# Substitutions in a nanobody modelled against a clostridial uracil phosphoribosyltransferase

The starting design was a 125-residue nanobody (VHH) that sat with all three CDRs against uracil phosphoribosyltransferase from Clostridia. All structures and effects on binding were predicted computationally, and none was measured.

Target sequence: MKSVTVLQHPLAGNCLRTLRNRDTRVEEFRQAMYKLGVLLAVETTKDLRTEMDTVITPLDVEAKCPYVVDSRILLVPILRAGLGFLDSFLDVLPGARVAHIGISRDHVTLEARPYLDSVPGQPSDFDRVFVLDPMLATGNSSTKALEIIVNKGYAPGQIKLICAVAVKQGINQVHGKFPEVGIVTAVIDPKLNEKAYIVPGLGDAGDRLYLF

Starting design: QVQLQESGGGLVQAGGSLRLSCTTSGFTGRLIALSWFRQAPGEEREFVGAIVWIIRITYYADSVKGRFTISRDNAKNTFYLQMNSLKTEDTAVYYCAAVEEAPGGGPDGGPIIYWGQGTQVTVSS

The predicted pose of the binder on its target:
């Protein structure tokens, strides 16, 4: 089933205000993205399966404790902007494994090609895959990254795509090809402009994070 | 525009070593990664390794890990692939590739990958 979750936390508003403000400097932009990433990580992980362990407390009694086996979670930041959420997700999921995807265009053919793809080829090692891509605009880059992951044998149903800002066009493109991929976003903006920027958006997340 | 020229290929005995060079020029944007690929006859181009500056990591394919090393000459625009303990299955045309990103490319822009012409490496038994 197609799933879109919009974060309903009031503090997401504080983060988005800072991210949207054109005058926000890089240090504050990074911190706001990090804080938004924490809120998104909490929302994204609400449905994780738990296992049961028994520990002995300082009172010398047993306690049964449900816990998440986070070593079976794969985080996949899409370079560059996806790095803005990575530390947040690792703070919430310290045992998670990290793989990176970088997508380029061939200067002659214009075909999309990964210039970096460290996604493991053993999908059975993982229960869930969280793809970190703050800006879901046209959906072209997100869909290419999802294709790369699925082509290695990962099931679309085990994947969530995590965004700061999305538009319906990008959501529809992702779900048109991968209807089982869950999408979690902090906000849905109304449109793309003629240059395919999200409006009102926040500009280019990668440039704002990395001063380029 | 961006130019890449590989050199250093040739014939080498199995167990030997060879060092490939990739000279780069013509960048107007930021170089964000440099990669080596190889292609054996009748096969698709295979990733060998990459330096990716934004994450400060060098990756190697499993087939070459521990035997190949990518490095840079800080005084020159030259990158190297040091190939040790060569095997006959390493025989291929080796390509360097550079990934350049410029600001303001828009959501559908993104970095461009440029390829060299390739250099032949032949490993004899």
């Amino acid at each position: 089933m197609k799933s879109v979750t919009v974060l309903q936390h009031p503090l997401a508003g504080n983060c988005l205000r800072t991210l949207r403000n054109r005058d926000t400097r890089v240090e504050e932009f990074r911190q706001a993205m990090y804080k938004l990433g924490v809120l998104l990580a909490v929302e994204t992980t609400k449905d994780l399966r738990t296992e049961m362990d028994t520990v002995i407390t300082p009172l010398d009694v047993e306690a049964k404790c449900p816990y998440v086996v986070d070593s079976r979670i794969l985080l996949v930041p899409i370079l560059r902007a996806g790095l803005g959420f990575l530390d947040s997700f690792l703070d919430v999921l310290p045992g998670a494994r990290v793989a990176h995807i970088g997508i380029s265009r061939d200067h002659v053919t214009l075909e999309a090609r990964p210039y970096l793809d460290s996604v493991p080829g053993q999908p059975s090692d993982f229960d869930r895959v969280f793809v970190l891509d703050p800006m879901l605009a046209t959906g072209n880059s997100s869909t290419k990254a999802l294709e790369i992951i699925v082509n290695k044998g990962y099931a679309p149903g085990q994947i969530k795509l995590i965004c700061a800002v999305a538009v319906k066009q990008g959501i529809n493109q992702v779900h048109g090809k991968f209807p089982e991929v869950g999408i979690v976003t902090a906000v849905i903006d109304p449109k793309l402009n003629e240059k395919a920027y999200i409006v009102p958006g926040l500009g280019d997340a990668g440039d704002r994070l990395y001063l380029f | 525009q961006v130019q890449l020229q590989e050199s250093g290929g040739g014939l080498v005995q199995a167990g030997g070593s060879l060092r490939l060079s990739c000279t780069t020029s013509g960048f107007t944007g930021r170089l964000i990664a440099l990669s080596w690929f190889r292609q054996a006859p009748g096969e698709e181009r295979e990733f060998v390794g990459a330096i990716v500056w934004i994450i400060r990591i060098t990756y190697y394919a499993d087939s070459v890990k521990g035997r190949f090393t990518i490095s840079r000459d800080n005084a020159k625009n030259t990158f190297y692939l040091q190939m040790n303990s060569l095997k006959t299955e390493d025989t291929a045309v080796y390509y360097c590739a550079a990934v350049e990103e410029a600001p303001g490319g828009g959501p559908d822009g993104g970095p461009i990958i440029y390829w060299g012409q390739g250099t032949q490496v032949t490993v004899s038994s």

Residues are numbered sequentially along each chain, without an antibody scheme. In CDR3, P111 and I113 formed backbone hydrogen bonds along target R105 to H107, while P107 and D108 lay against target Y197 and T138, respectively, and E101 formed a salt bridge with target R80. CDR2 covered a largely hydrophobic surface that included target L79, L83, L116 and Y210. In CDR1, R30 rested on target F212 and A33 on target Y115. Each variant was built from, and compared with, the best design so far, termed the reference.

## I to H at position 55 and I to E at position 113

Binder I55 contacted target L79, L83 and H100, and binder I113 lay against target S104. With both substitutions in place, the binder was predicted to underperform the reference. H55 only grazed target L83, while E113 kept its backbone bonds but lost the packing on target S104. Reduced nonpolar contact at either site may have been responsible.

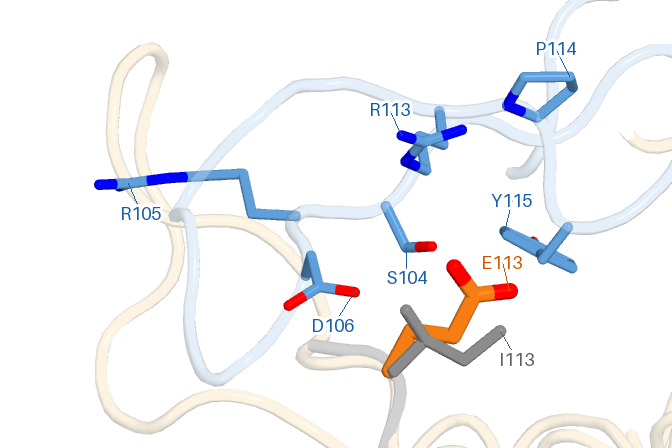
I to E at position 113 near target S104, R105 and Y115, with the old side chain gray, the new one orange and target residues blue. The close-ups each come from a single predicted structure, whose polar contacts are dashed; the discussion ignores those that don't recur across predictions.

## I to N at position 54 and P to I at position 107

Binder I54 touched target R80, L83 and Y210, and binder P107 touched target A137, A196 and Y197. Carrying these substitutions, the nanobody was predicted to be a stronger binder, and it became the reference. N54 rested on target F212, whereas I107 made little contact. Elsewhere, binder F47 gained contact with target Y115 and D117, and binder A50 with target L116, suggesting that a shift in seating outweighed the contacts lost.

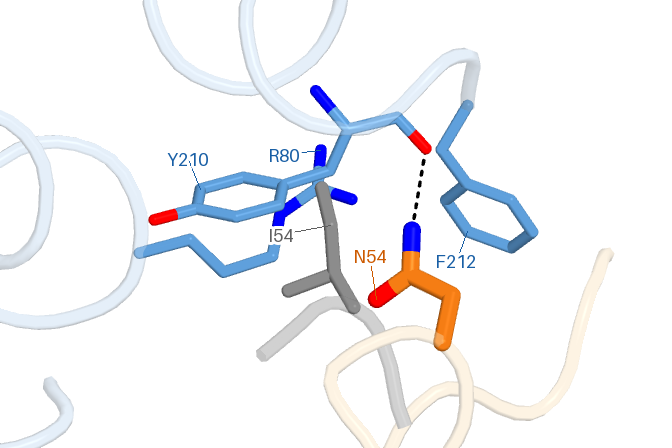
I to N at position 54 near target R80, Y210 and F212, with the old binder superimposed on the new pose.

## A to M at position 50 and P to I at position 111

Binder A50 sat against target L116, while binder P111 touched target S104 and paired with the backbone of target R105. With the pair in place, predicted binding fell sharply. No reliable pose was obtained, so the contacts could not be assessed. One possibility is that methionine was too large for the space alanine had occupied.

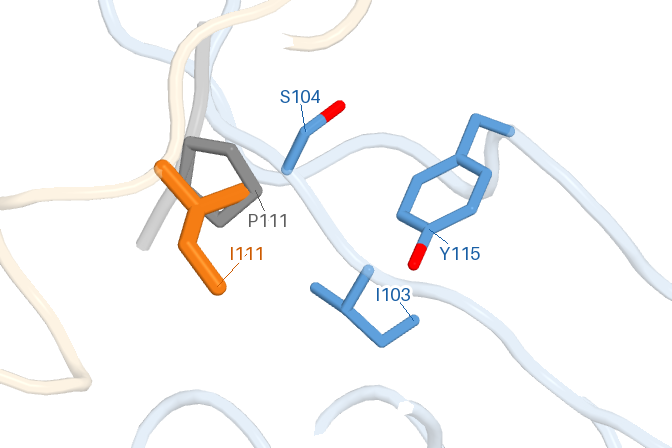
P to I at position 111 near target I103, S104 and Y115.

## I to V at position 55 and D to L at position 108

Binder I55 contacted target L83 and Y210, and binder D108 hydrogen-bonded to target T138. The variant underperformed the reference in the predictions. V55 retained both contacts, but L108 left target T138 and merely brushed target R105. A leucine side chain cannot accept a hydrogen bond, which made position 108 the likelier cause.

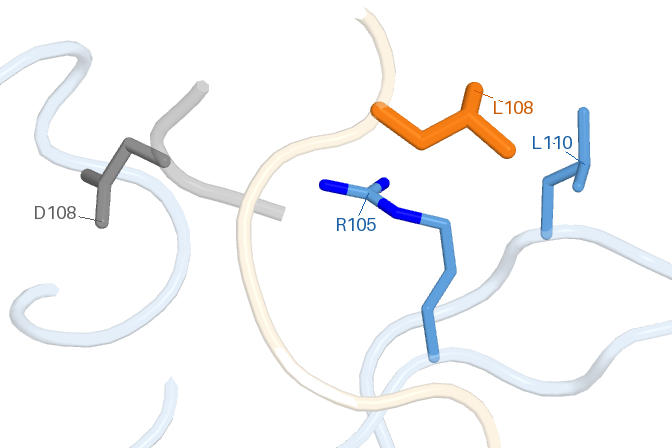
D to L at position 108 near target R105 and L110, with the old binder superimposed on the new pose.

## V to F at position 52 and Y to T at position 114

Binder V52 lightly touched target L79, Y115 and L116, and binder Y114 lay on target H107. Carrying both substitutions, the nanobody was expected to be a weaker binder. F52 packed against all three neighbours, and T114 still met target H107. The contacts did not explain the decline.

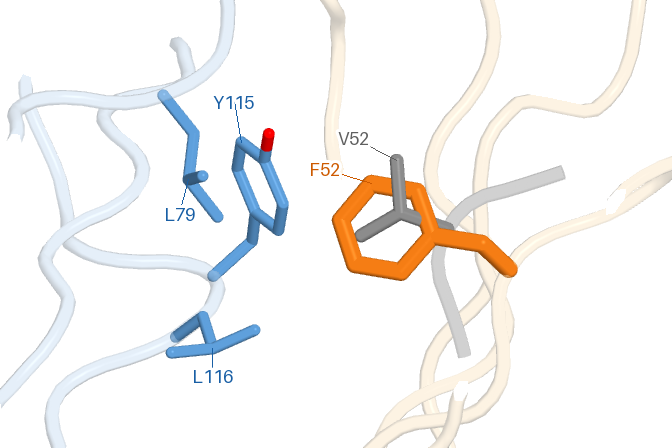
V to F at position 52 near target L79, Y115 and L116.

## E to A at position 101 and G to K at position 106

Binder E101 lay near the like-charged target D207, and the backbone of binder G106 bonded to target Y197. With these substitutions, computed binding fell. A101 had no stable contact, and K106 only skimmed target K195 and Y197. Losing the hydrogen bond and bringing two lysines together may have outweighed any relief of repulsion.

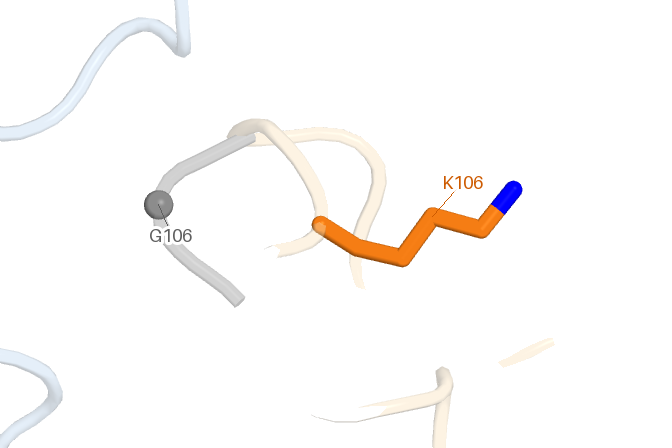
G to K at position 106, with the old binder superimposed on the new pose and no target residue close enough to draw.

## E to V at position 101 and I to Q at position 112

Binder E101 neighboured target D207, and binder I112 rested on target H107. With both replaced, the binder was predicted to trail the reference. Each new side chain made only marginal contacts, and binder N54 lost its packing on target F212. Looser packing was a plausible cause.

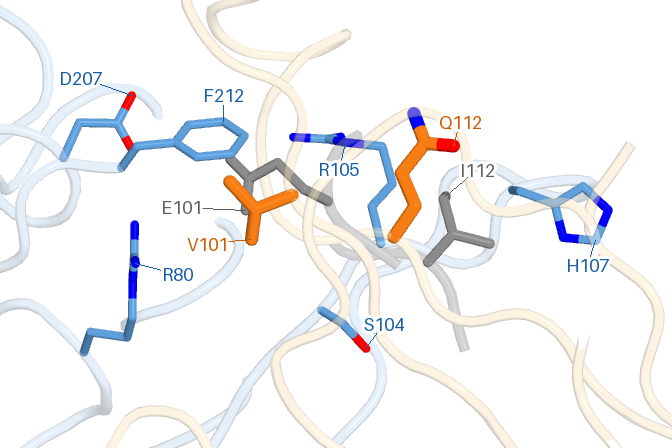
E to V at position 101 and I to Q at position 112 with target R80, H107, D207 and F212.

## P to L at position 111 and Y to S at position 114

Binder P111 contacted target S104 and R105, and binder Y114 contacted target H107. Carrying this pair, the nanobody was predicted to bind much like the reference, which was retained. L111 preserved the packing and backbone bond, whereas S114 scarcely reached target H107. Neither the proline ring nor the tyrosine ring appeared essential.

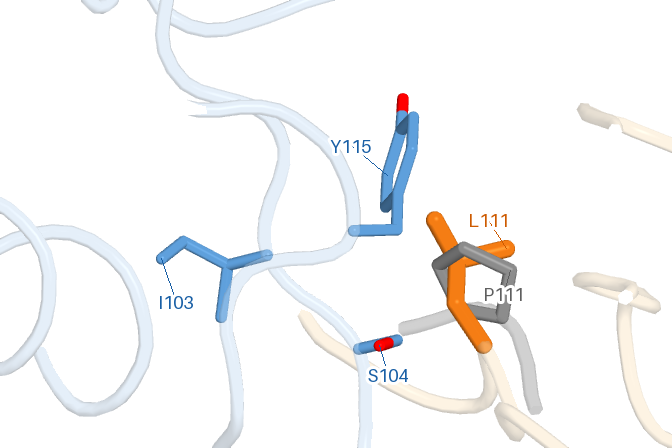
P to L at position 111 near target I103, S104 and Y115.

## G to F at position 106 and I to Q at position 113

Binder G106 bonded to target Y197, and binder I113 packed against target S104, D106 and Y115. With both substitutions, modelled binding fell. F106 lost the bond and found little contact. Q113 kept its backbone pairing but exchanged packing for a hydrogen bond to target S104, and binder F47 parted from target Y115 and D117. New polar contacts, including a salt bridge from binder E101 to target R80, apparently did not compensate.

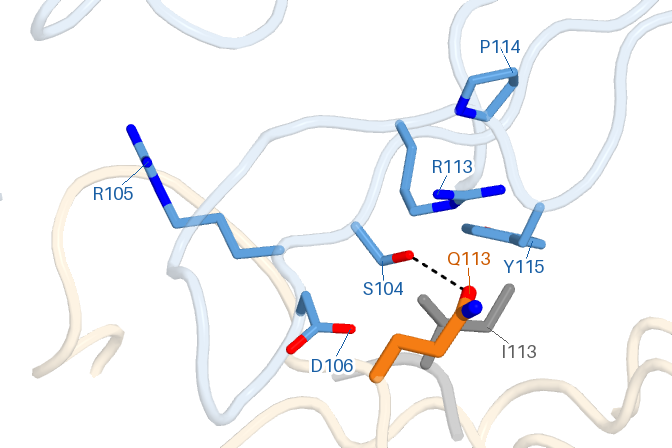
I to Q at position 113 near target S104, D106 and Y115.

## R to H at position 30 and E to R at position 101

Binder R30 lay on target F212, and binder E101 was close to target D207. The variant roughly matched the reference in predicted binding and was not adopted. H30 maintained the contact. R101 formed a salt bridge with target D207 but approached target R80, probably exchanging one repulsion for another.

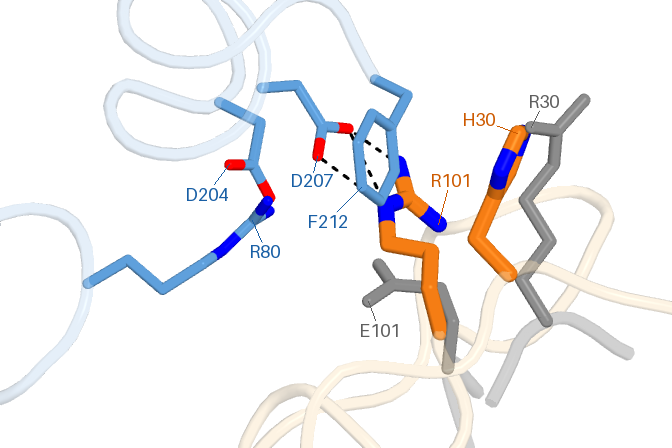
R to H at position 30 and E to R at position 101 with target R80, D204, D207 and F212.

## I to S at position 57 and G to S at position 106

Binder I57 had no persistent target contact, while binder G106 bonded through its backbone to target Y197. Carrying the two serines, the nanobody was expected to bind more strongly and became the reference. S57 remained free of stable contacts, and S106 hydrogen-bonded to target D204. A small hydroxyl donor suits a carboxylate and may explain the gain, although position 57 could also have contributed.

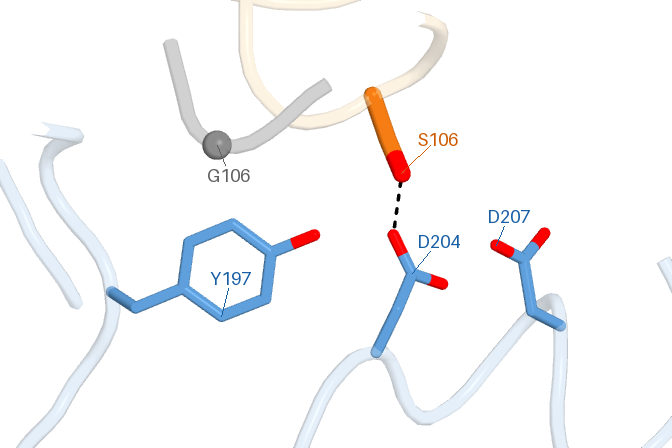
G to S at position 106 near target Y197, D204 and D207, with the old binder superimposed on the new pose.

## I to P at position 107 and I to L at position 113

Binder I107 touched target Y197, and binder I113 packed against target S104 and Y115. With these substitutions, predicted binding stayed about level, and the reference was kept. P107 contacted target A196 and Y197, while L113 reproduced the packing and backbone bonds of isoleucine. Both exchanges seemed to conserve the nonpolar surface.

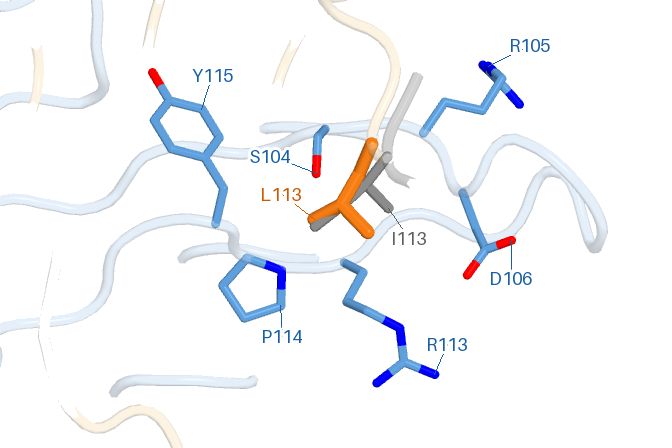
I to L at position 113 near target S104, R105 and Y115.

## P to D at position 111 and I to L at position 113

Binder P111 and I113 both touched target S104 and paired with the adjoining target backbone. With both replaced, the binder was predicted to outperform the reference and succeeded it. D111 and L113 lost side-chain packing but kept the pairing, and L113 added a bond to target H107. Binder G109 gained a backbone bond to target R105, and binder V99 met target S104. Since leucine had brought no gain in the preceding variant, aspartate may have helped the loop settle, though its effect was not isolated.

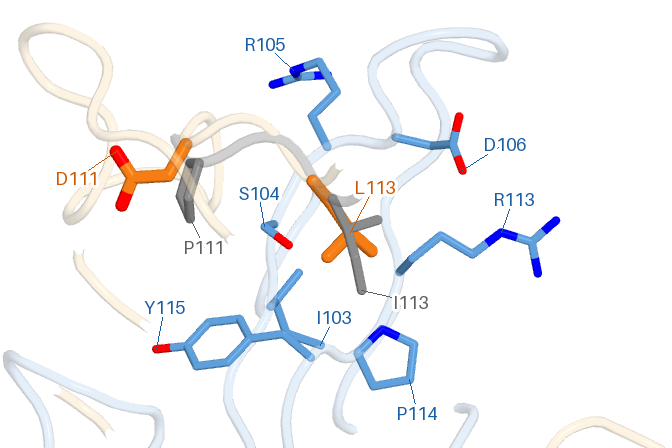
P to D at position 111 and I to L at position 113 near target S104, R105, D106 and Y115.

## G to A at position 110 and Y to V at position 114

Binder G110 grazed target R105, and binder Y114 rested on target H107. Carrying these substitutions, the nanobody was computed to be a weaker binder. Both local contacts persisted, but binder S106 lost its bond to target D204. Replacing a flexible glycine might have altered the loop's shape, although valine could not be excluded as the cause.

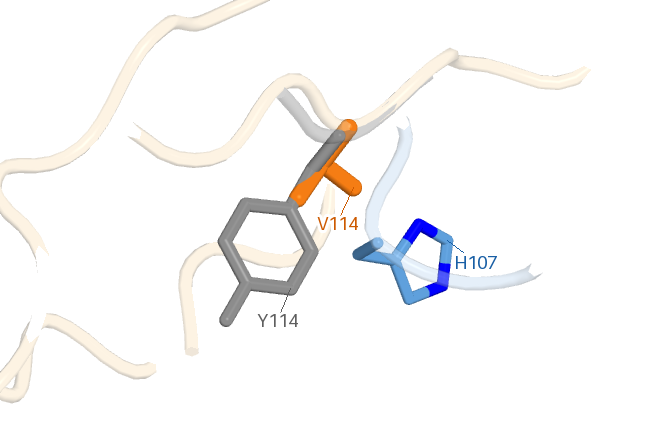
Y to V at position 114 beside target H107.

## A to I at position 50 and D to S at position 111

Binder A50 touched target L116, and binder D111 paired with the backbone of target R105. With the pair in place, predicted binding fell steeply. I50 contacted target Y115 and L116, and S111 kept the backbone bond. However, binder S35 lost its hydrogen bond to target Y115, and binder F47 lost its packing on target Y115 and D117. Together with the methionine variant, this suggested that bulk at position 50 disturbed the seating of neighbouring residues.

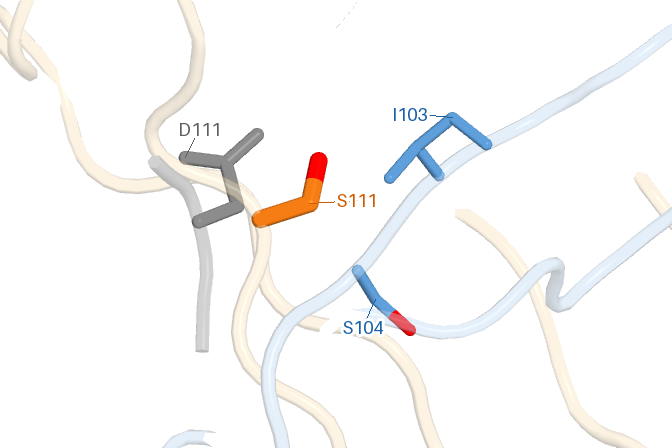
D to S at position 111 near target I103 and S104.

## E to R at position 101 and L to P at position 113

Binder E101 lay by target D207 and F212, and binder L113 formed backbone bonds with target R105 and H107. The variant was predicted to underperform the reference. R101 formed salt bridges with target D204 and D207 but lay near target R80. P113 packed locally without the backbone bonds, and binder Y114 and W115 lost their contacts with target H107 and D106. Proline lacks an amide hydrogen and probably disrupted the pairing.

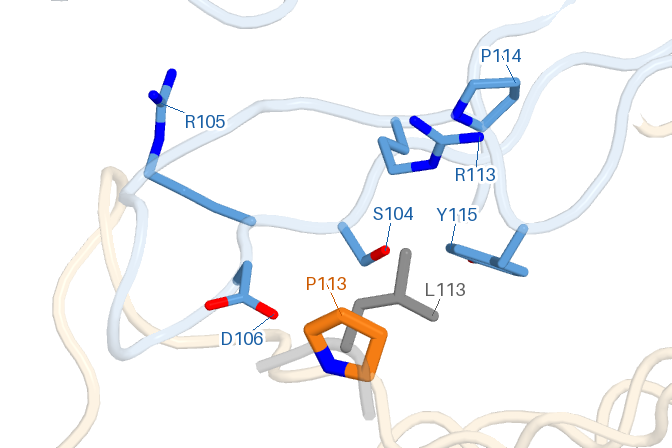
L to P at position 113 near target S104, R105 and D106.

## S to E at position 106 and I to P at position 107

Binder S106 bonded to target D204, and binder I107 packed against target Y197 and D204. Carrying both substitutions, the nanobody was expected to bind more weakly. E106 formed a salt bridge with target R105, and P107 touched target A196 and Y197. The bridge apparently did not make up for losing both contacts with target D204, whose charge would repel glutamate.

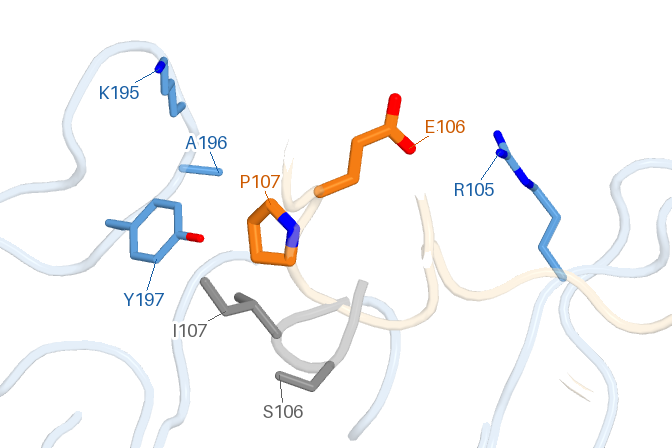
S to E at position 106 and I to P at position 107 near target R105, A196 and Y197, with the old binder superimposed on the new pose.

## Final design and predicted preferences of the target

The best design carried N54, S57, S106, I107, D111 and L113. It was predicted to bind far better than the starting design, and its interface was modelled with confidence.

Final design: QVQLQESGGGLVQAGGSLRLSCTTSGFTGRLIALSWFRQAPGEEREFVGAIVWNIRSTYYADSVKGRFTISRDNAKNTFYLQMNSLKTEDTAVYYCAAVEEAPGGSIDGGDILYWGQGTQVTVSS

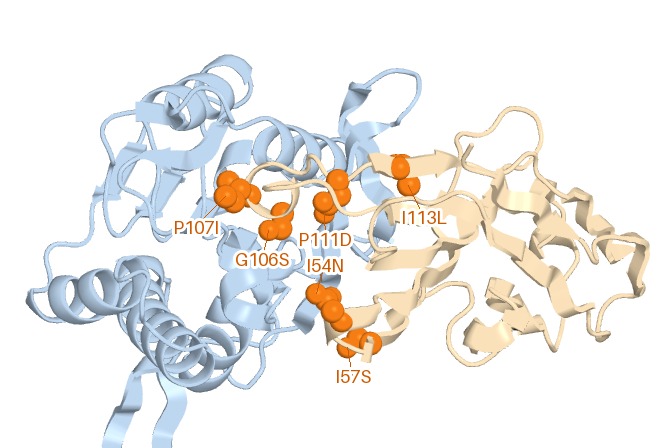
The final complex, with the target pale blue, the binder pale orange and side chains that differ from the start as orange spheres.

The predictions favored a CDR3 that paired its backbone with target R105 and H107 through positions 109, 111 and 113. Leucine or isoleucine suited position 113, while position 111 was more permissive and held aspartate in the best design. They also favored serine at 106 for target D204, a nonpolar residue at 107 for target Y197, aspartate at 108 for target T138 and isoleucine at 112 for target H107. On a second patch, binder S35, F37, F47 and a small A50 fitted against target Y115 to D117, while N54 and an aliphatic residue at 55 covered target F212, L83 and Y210.

Because substitutions came in pairs, individual liabilities remain inferences. The predictions most strongly disfavored variants with bulk at position 50. They also disfavored those with proline or polar residues at 113, large residues at 106 or leucine at 108, and showed no gain from removing or reversing the charge at 101, between target R80 and D207.